Researcher: The target is a pentacotripeptide-repeat region of a PRORP domain-containing protein from rosids: MLLFSNPLSVLDDIYLINKHADVFTYTTLVDALGKKGRIEEATKLTNKMLHKGIDPTPVTYRTVIHRYCQMGKVDDLVLEKMLLRQKCRTVNQVIEKLCGLGKLEEADKILGKVLRTASTSDAKTCYVLMEGYLKKGVPLSAYKVACRTFNRDLIPDVKMCEKLSKRLVLEGKVEEADQLMLRLVERGRILPLPSKQSVVL

The starting binder is an antibody Fv: VH: QVQLVQSGAEVKKPGSSVKVSCKTSGGTFVLNAVNWVRQAPGQGPEWMGRVFIFFDIRNYAQKFQGRITITADKSTSTAYMELSSLTSEDTAIYYCARKEYFSDGKAREYWGQGTLVTVSS VL: QSVLTQPPSASGTPGQRVTISCSGSSSNSGPENVNWYQHLPGTAPKLLMSSLGLPVSGVPARFSGSKSGTSASLAISGLRSEDEADYYCASWDSSPPEVVFGGGTKLTVL

Predicted complex (target, then binder):
């Protein structure tokens, strides 16, 4: 079957012949469009599934997400539907994969949405993003990730926070470094003694 | 509360060195950044350098680069400032200072009592 | 190397508002990140304003800071006789990496 034509028209023809398209039909078309790099059309198809009340399978979501990661961005509507359906593990895997591809700004945007929707992100996704920003030489961006993490009652990795604090000091951002370390003291993760080394309590 | 206690006054000959200590106590602060500032008679304050005791990181003012050494002993929370090749222009009161941040978002800076160093023949 | 320039003197009468300026080069950390200090004879300098705008413990609310372009200002409202002191700005200079003090402003309360 050639999928260079309008796949929405193909769906309309199938609907006229057999009165509905099923999850398999949509998934096949989404994957074919994704393989051809036609991501906006694949997204429109996925959104059409949702509007018709056809619940995408994990295979459909994985197919779309895989193609979006290759392009370095994720559609906002698809992301919201994944969060509403409690697919948080899949969203965290997307964040980690985008970080591995060097797409830190897109990963950061997605993490922000996860944190704002009261969905729980694990400490690993925060760590990976902070590490990415430090390797890229933008410690202020890593600092903002840490602050958002603390605001959601999650505690970033203590050694990562020390590494970030040291980098902030070296770049003259002493007050930010102090605030970061103060939050760890307030959470009981390091001791406030003058000669103190980093200690996990 | 936070306290910074400095070593006593010293009289030095030109060409010699001086080492001033600053022992800190109290506070909730982790970085333990200690700044050194001097003030000569009739002059404004002059920043000399600092040490972050927790990280053992130092910054020196360019004017003093090559003759200042700032060190720290983590076990005693004591910072040291050593200034070599002294001249009469180095006669001043030497201060250590430390900024503390509180959980309510407020800041406060604590200063040692000062150490008078007099350089004369 | 940045230079922080302050007027050498300022004056006001009790109850008035006085401002003290601090200006520097636009190429460095400049006055936008300025600490303010009050210095009384025979005492160590006292921090009045933090460079990040954080409140300073023990400093009356009538002390306030502001910035505009390459200039920063310390404002003292409701001037009192005990405000007669020397006032210094200080800023981090990123090249070379060091703290720079201004020359100071002697405030006289008339």

Where does it sit?

Modeller: Mainly against a helical stretch from Glu162 to Glu186, which mixes hydrophobic side chains with many acidic ones. H: and L: mark the binder's heavy and light chains, each numbered sequentially, and unprefixed residues are the target's. All structures and binding outcomes here are computed, not measured.

Researcher: H:Arg50 in CDR-H2 just grazes Val174. What does H:p.Arg50Lys do?

Modeller: The variant ranks far lower than the starting design and has no reliable pose. So light a contact hardly explains that, though arginine may support the neighbouring loops in a way lysine cannot.

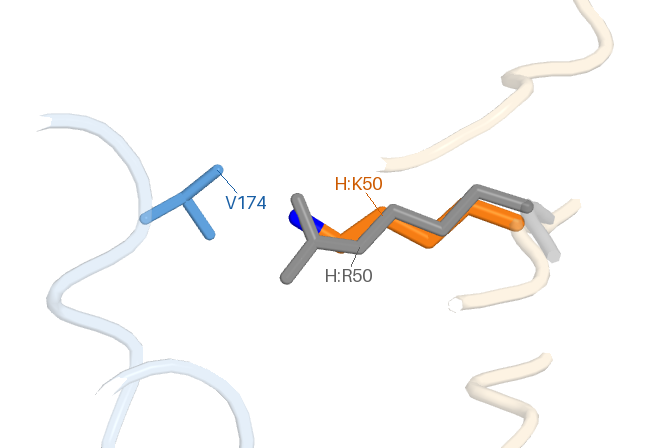
H:p.Arg50Lys near target Val174, with the old side chain gray, the new one orange and the target blue. The close-ups each come from a single predicted structure, whose polar contacts are dashed; only those that persist from model to model count as bonds in the text.

Researcher: H:Phe55 rests on Ser165, Lys166 and Val169, and H:Tyr101 in CDR-H3 on Asp178. What about H:p.Phe55Tyr with H:p.Tyr101Ile?

Modeller: That is a far poorer predicted binder, without a dependable placement. One swap adds a hydroxyl to a packed ring and the other removes a ring, but their effects cannot be separated.

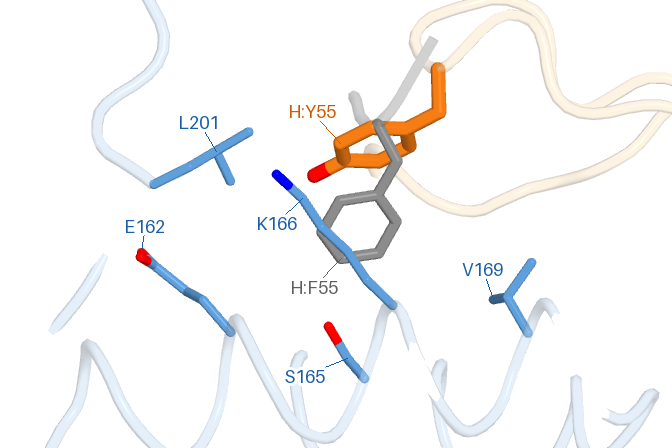
H:p.Phe55Tyr beside target Ser165, Lys166 and Val169.

Researcher: Suppose H:p.Phe55Tyr is paired instead with L:p.Leu54Ile, where the CDR-L2 leucine only brushes Gln179.

Modeller: It ranks lower, and its pose is uncertain. The tyrosine common to both pairs is a suspect, since burying a hydroxyl can be costly, but neither variant isolates it.

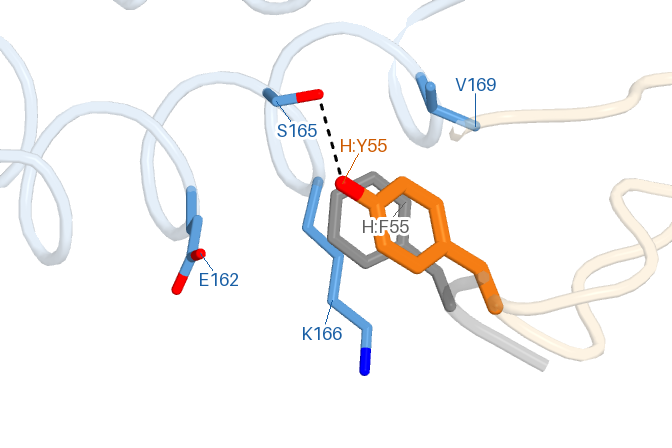
H:p.Phe55Tyr with target Glu162, Ser165, Lys166 and Val169.

Researcher: And H:p.Tyr101Glu alone, replacing the ring against Asp178?

Modeller: It is predicted to bind much more weakly. No trustworthy pose emerges, but a carboxylate so near Asp178 and Glu175 would probably be repelled.

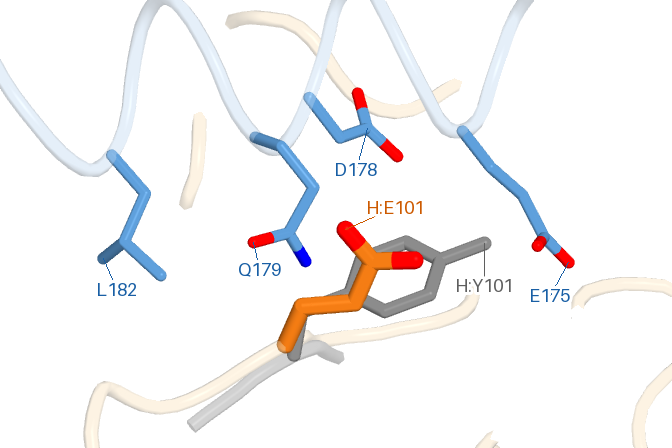
H:p.Tyr101Glu among target Glu175, Asp178, Gln179 and Leu182.

Researcher: The framework residue L:Ser50 hydrogen-bonds to Glu175. How does L:p.Ser50Asp fare?

Modeller: The ranking is about the same, so the starting design remains the current lead. The aspartate puts a like charge close to Glu175, while elsewhere H:Thr28 picks up contact with Pro192. That gain might offset the repulsion, or the serine's bond may matter little.

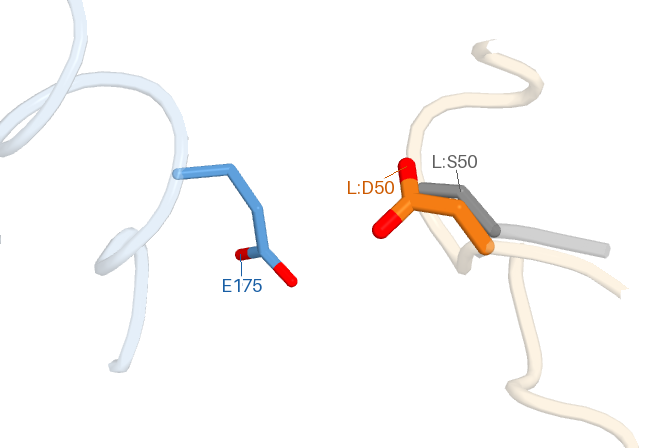
L:p.Ser50Asp next to target Glu175.

Researcher: H:Val34 in CDR-H1 has no consistent contact with the target. What happens with H:p.Val34Leu?

Modeller: It is a poorer predicted binder and cannot be placed with confidence. Target contacts offer no explanation; perhaps the larger side chain disturbs the packing beneath the loop.

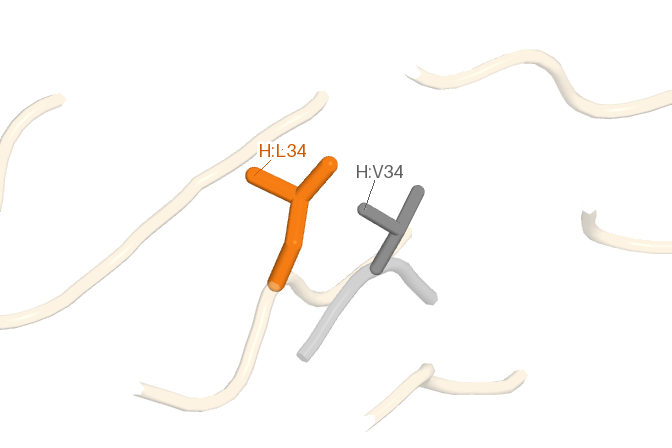
H:p.Val34Leu, with no target residue near enough to draw.

Researcher: H:Val30 lies against Met181 and Ile190, while H:Asp104 makes no lasting target contact. What comes of H:p.Val30Asn with H:p.Asp104Glu?

Modeller: This variant ranks higher and becomes the current lead, carrying both swaps forward. The pose shifts, and H:Asn30 lies against Leu193 and hydrogen-bonds to its backbone. The backbones of H:Gly26 and H:Gly27 now bond to Ser195, and H:Thr28 meets Pro192. A loop's exposed backbone offers good partners for an amide, so CDR-H1 gripping this target loop is a plausible cause. H:Glu104 still has no steady contact, but the asparagine cannot be credited alone.

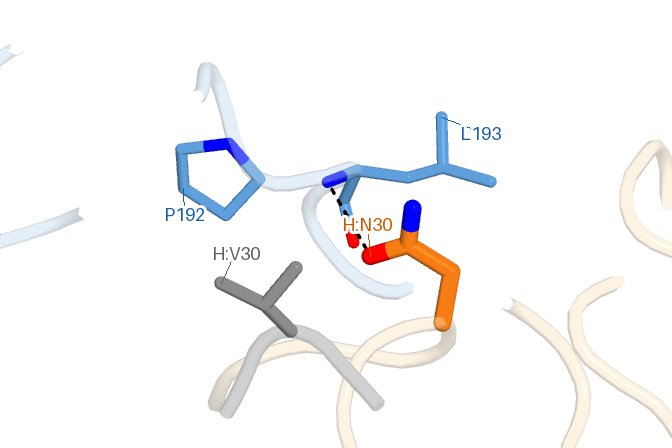
H:p.Val30Asn beside target Pro192 and Leu193.

Researcher: With H:Thr28 now on Pro192, what does H:p.Thr28Ile do?

Modeller: It ranks level with the current lead and is not kept. Isoleucine also sits on Pro192, while H:Leu31 trades that proline for Met181 and Leu182. The packing seems to be redistributed with no net benefit.

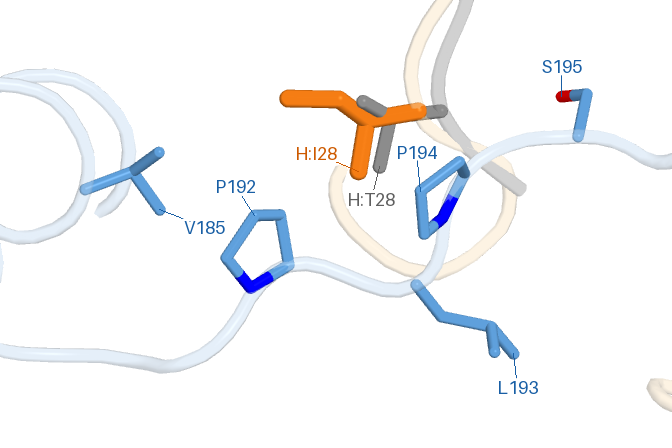
H:p.Thr28Ile near target Pro192, Leu193 and Pro194.

Researcher: In this lead, H:Phe55 touches Met181 as well as Ser165, Lys166 and Val169. How about H:p.Phe55Arg?

Modeller: Predicted binding is far weaker, with no credible pose. The swap removes a ring from a partly hydrophobic surface and brings positive charge near Lys166. Together with the tyrosine variants, it suggests this spot prefers a wholly nonpolar side chain.

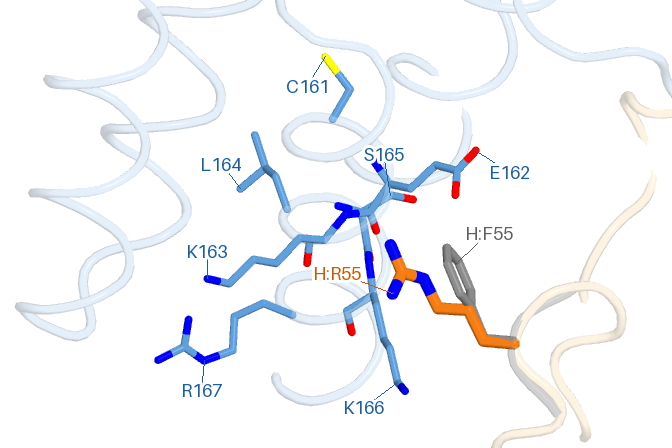
H:p.Phe55Arg near target Glu162, Ser165 and Lys166.

Researcher: Its neighbour H:Phe54 contacts Glu162, Met181 and Ile190. And H:p.Phe54Leu?

Modeller: That ranks far lower, and the placement is unreliable. Leucine is still hydrophobic, so the ring's size and flat shape are probably what suit Met181 and Ile190.

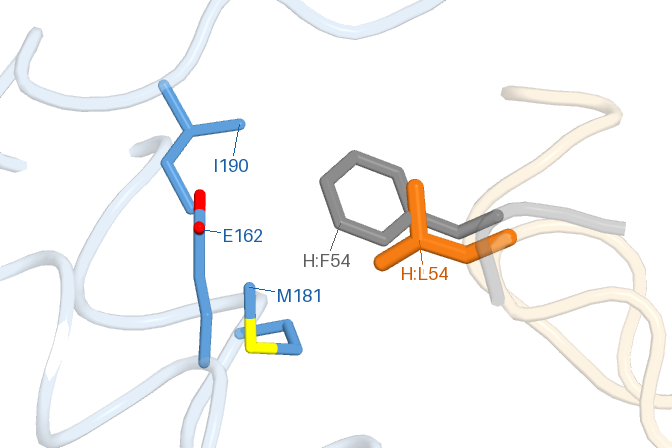
H:p.Phe54Leu with target Glu162, Met181 and Ile190.

Researcher: H:Phe29 forms a backbone-to-backbone hydrogen bond with Leu193, and H:Ser103 skims Glu186. What about H:p.Phe29Gln plus H:p.Ser103Pro?

Modeller: The pair makes a much poorer predicted binder with no well-defined pose. Glutamine could form the same backbone bond, but the ring may hold CDR-H1 in shape, and proline could distort CDR-H3. Either or both may be responsible.

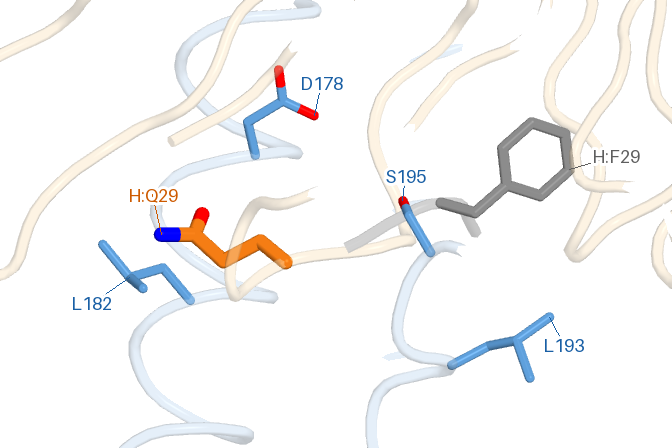
H:p.Phe29Gln near target Asp178, Leu182, Leu193 and Ser195.

Researcher: H:Phe52 sits against Val169 and Val174. What is the effect of H:p.Phe52His?

Modeller: The variant is predicted to bind more tightly and takes over as the current lead. Histidine keeps the Val169 contact and adds a hydrogen bond to Asp178. Elsewhere, H:Arg50 settles against Val174, H:Phe55 against Glu162 and H:Lys99 against Glu175. A ring that can also donate a hydrogen bond likely suits this boundary between hydrophobic and acidic surface.

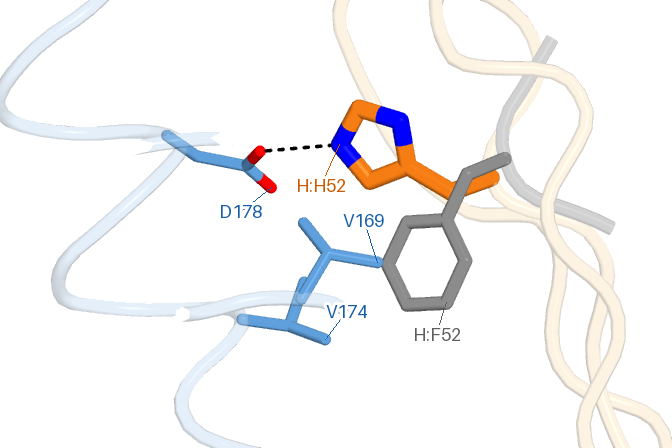
H:p.Phe52His among target Val169, Val174 and Asp178.

Researcher: H:Gly26 bonds to Ser195 through its backbone. How does H:p.Gly26His compare?

Modeller: Predicted binding hardly moves, and the glycine stays. Histidine rests on Gln197 in place of the Ser195 bond, apparently an even exchange.

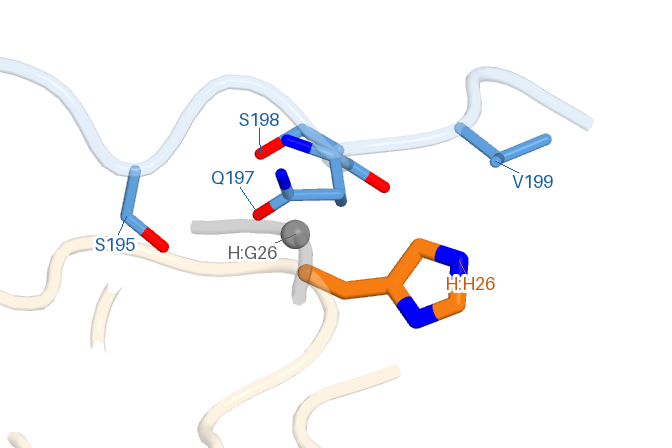
H:p.Gly26His near target Ser195 and Gln197.

Researcher: Back at H:Thr28, on Pro192, what about H:p.Thr28Met?

Modeller: It ranks much the same, leaving the current lead in place. Like isoleucine, methionine contacts just Pro192, so extra hydrophobicity alone seems to add little.

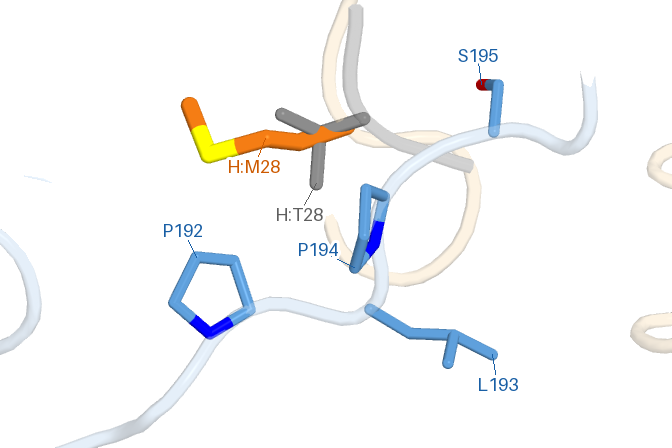
H:p.Thr28Met beside target Pro192, Leu193 and Pro194.

Researcher: H:Tyr101 now lies across Glu175, Asp178 and Gln179. What happens with H:p.Tyr101Ser?

Modeller: It is an about equally good predicted binder, and is not carried forward. Serine hydrogen-bonds to Gln179, while L:Ser50 loses its bond to Glu175. The ring looks dispensable in this lead, which points to charge as the trouble with glutamate, although that swap was made in the starting design.

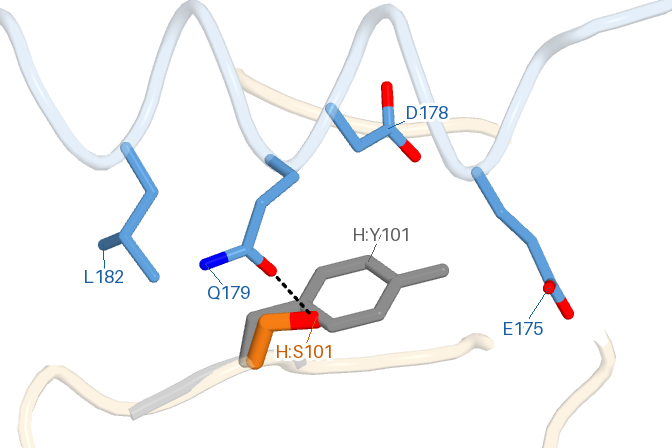
H:p.Tyr101Ser among target Glu175, Asp178 and Gln179.

Researcher: And H:p.Thr28Tyr, in place of the threonine touching Pro192?

Modeller: This one ranks higher and becomes the current lead. Tyrosine stretches over Pro192, Leu193 and Pro194. Aromatic rings stack well against prolines, and this broad face probably covers the loop in a way isoleucine and methionine do not.

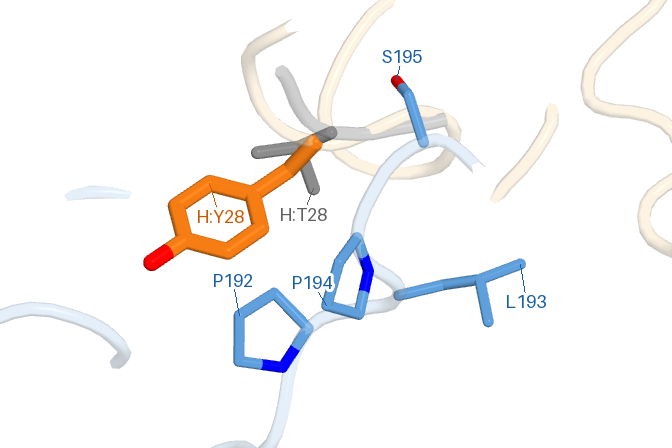
H:p.Thr28Tyr along target Pro192, Leu193 and Pro194.

Researcher: Which design is best overall?

Modeller: That variant, which combines H:p.Thr28Tyr, H:p.Val30Asn, H:p.Phe52His and H:p.Asp104Glu. It ranks far higher than the start, though its predicted interface is only moderately confident.

Its sequence is: VH: QVQLVQSGAEVKKPGSSVKVSCKTSGGYFNLNAVNWVRQAPGQGPEWMGRVHIFFDIRNYAQKFQGRITITADKSTSTAYMELSSLTSEDTAIYYCARKEYFSEGKAREYWGQGTLVTVSS VL: QSVLTQPPSASGTPGQRVTISCSGSSSNSGPENVNWYQHLPGTAPKLLMSSLGLPVSGVPARFSGSKSGTSASLAISGLRSEDEADYYCASWDSSPPEVVFGGGTKLTVL

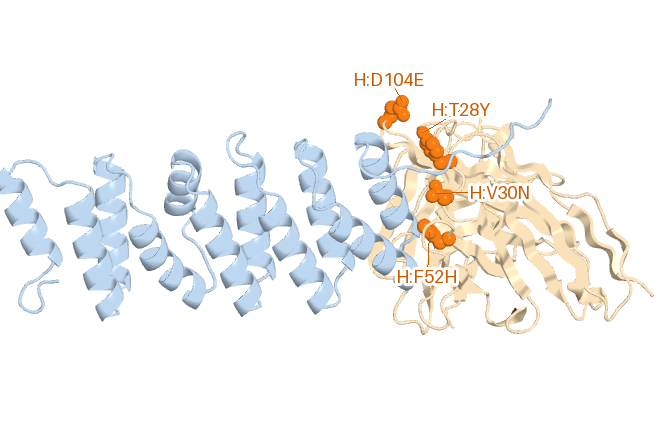
The whole final complex, with the target pale blue, the binder pale orange and the side chains that differ from the start as orange spheres.

Researcher: So what does this target want from a binder?

Modeller: On the helices, the predictions favor phenylalanine at H:54 and H:55, covering Met181, Ile190 and Val169, and histidine at H:52, where a ring can also bond to Asp178. Along the loop from Pro192 to Ser195, they favor a broad aromatic at H:28 and hydrogen bonds from CDR-H1 to the target backbone, including one from asparagine at H:30, a swap only assessed with a partner. Glu175 is held by a salt bridge from H:Lys99 and hydrogen bonds from L:Asn35, L:Ser50 and L:Ser51, although L:50 tolerates aspartate.

The predictions argue against an acid at H:101, leucine at H:54, and arginine or possibly tyrosine at H:55. They also favor keeping H:Arg50 and H:Val34, whose swaps rank lower even though these residues have little or no contact with the target.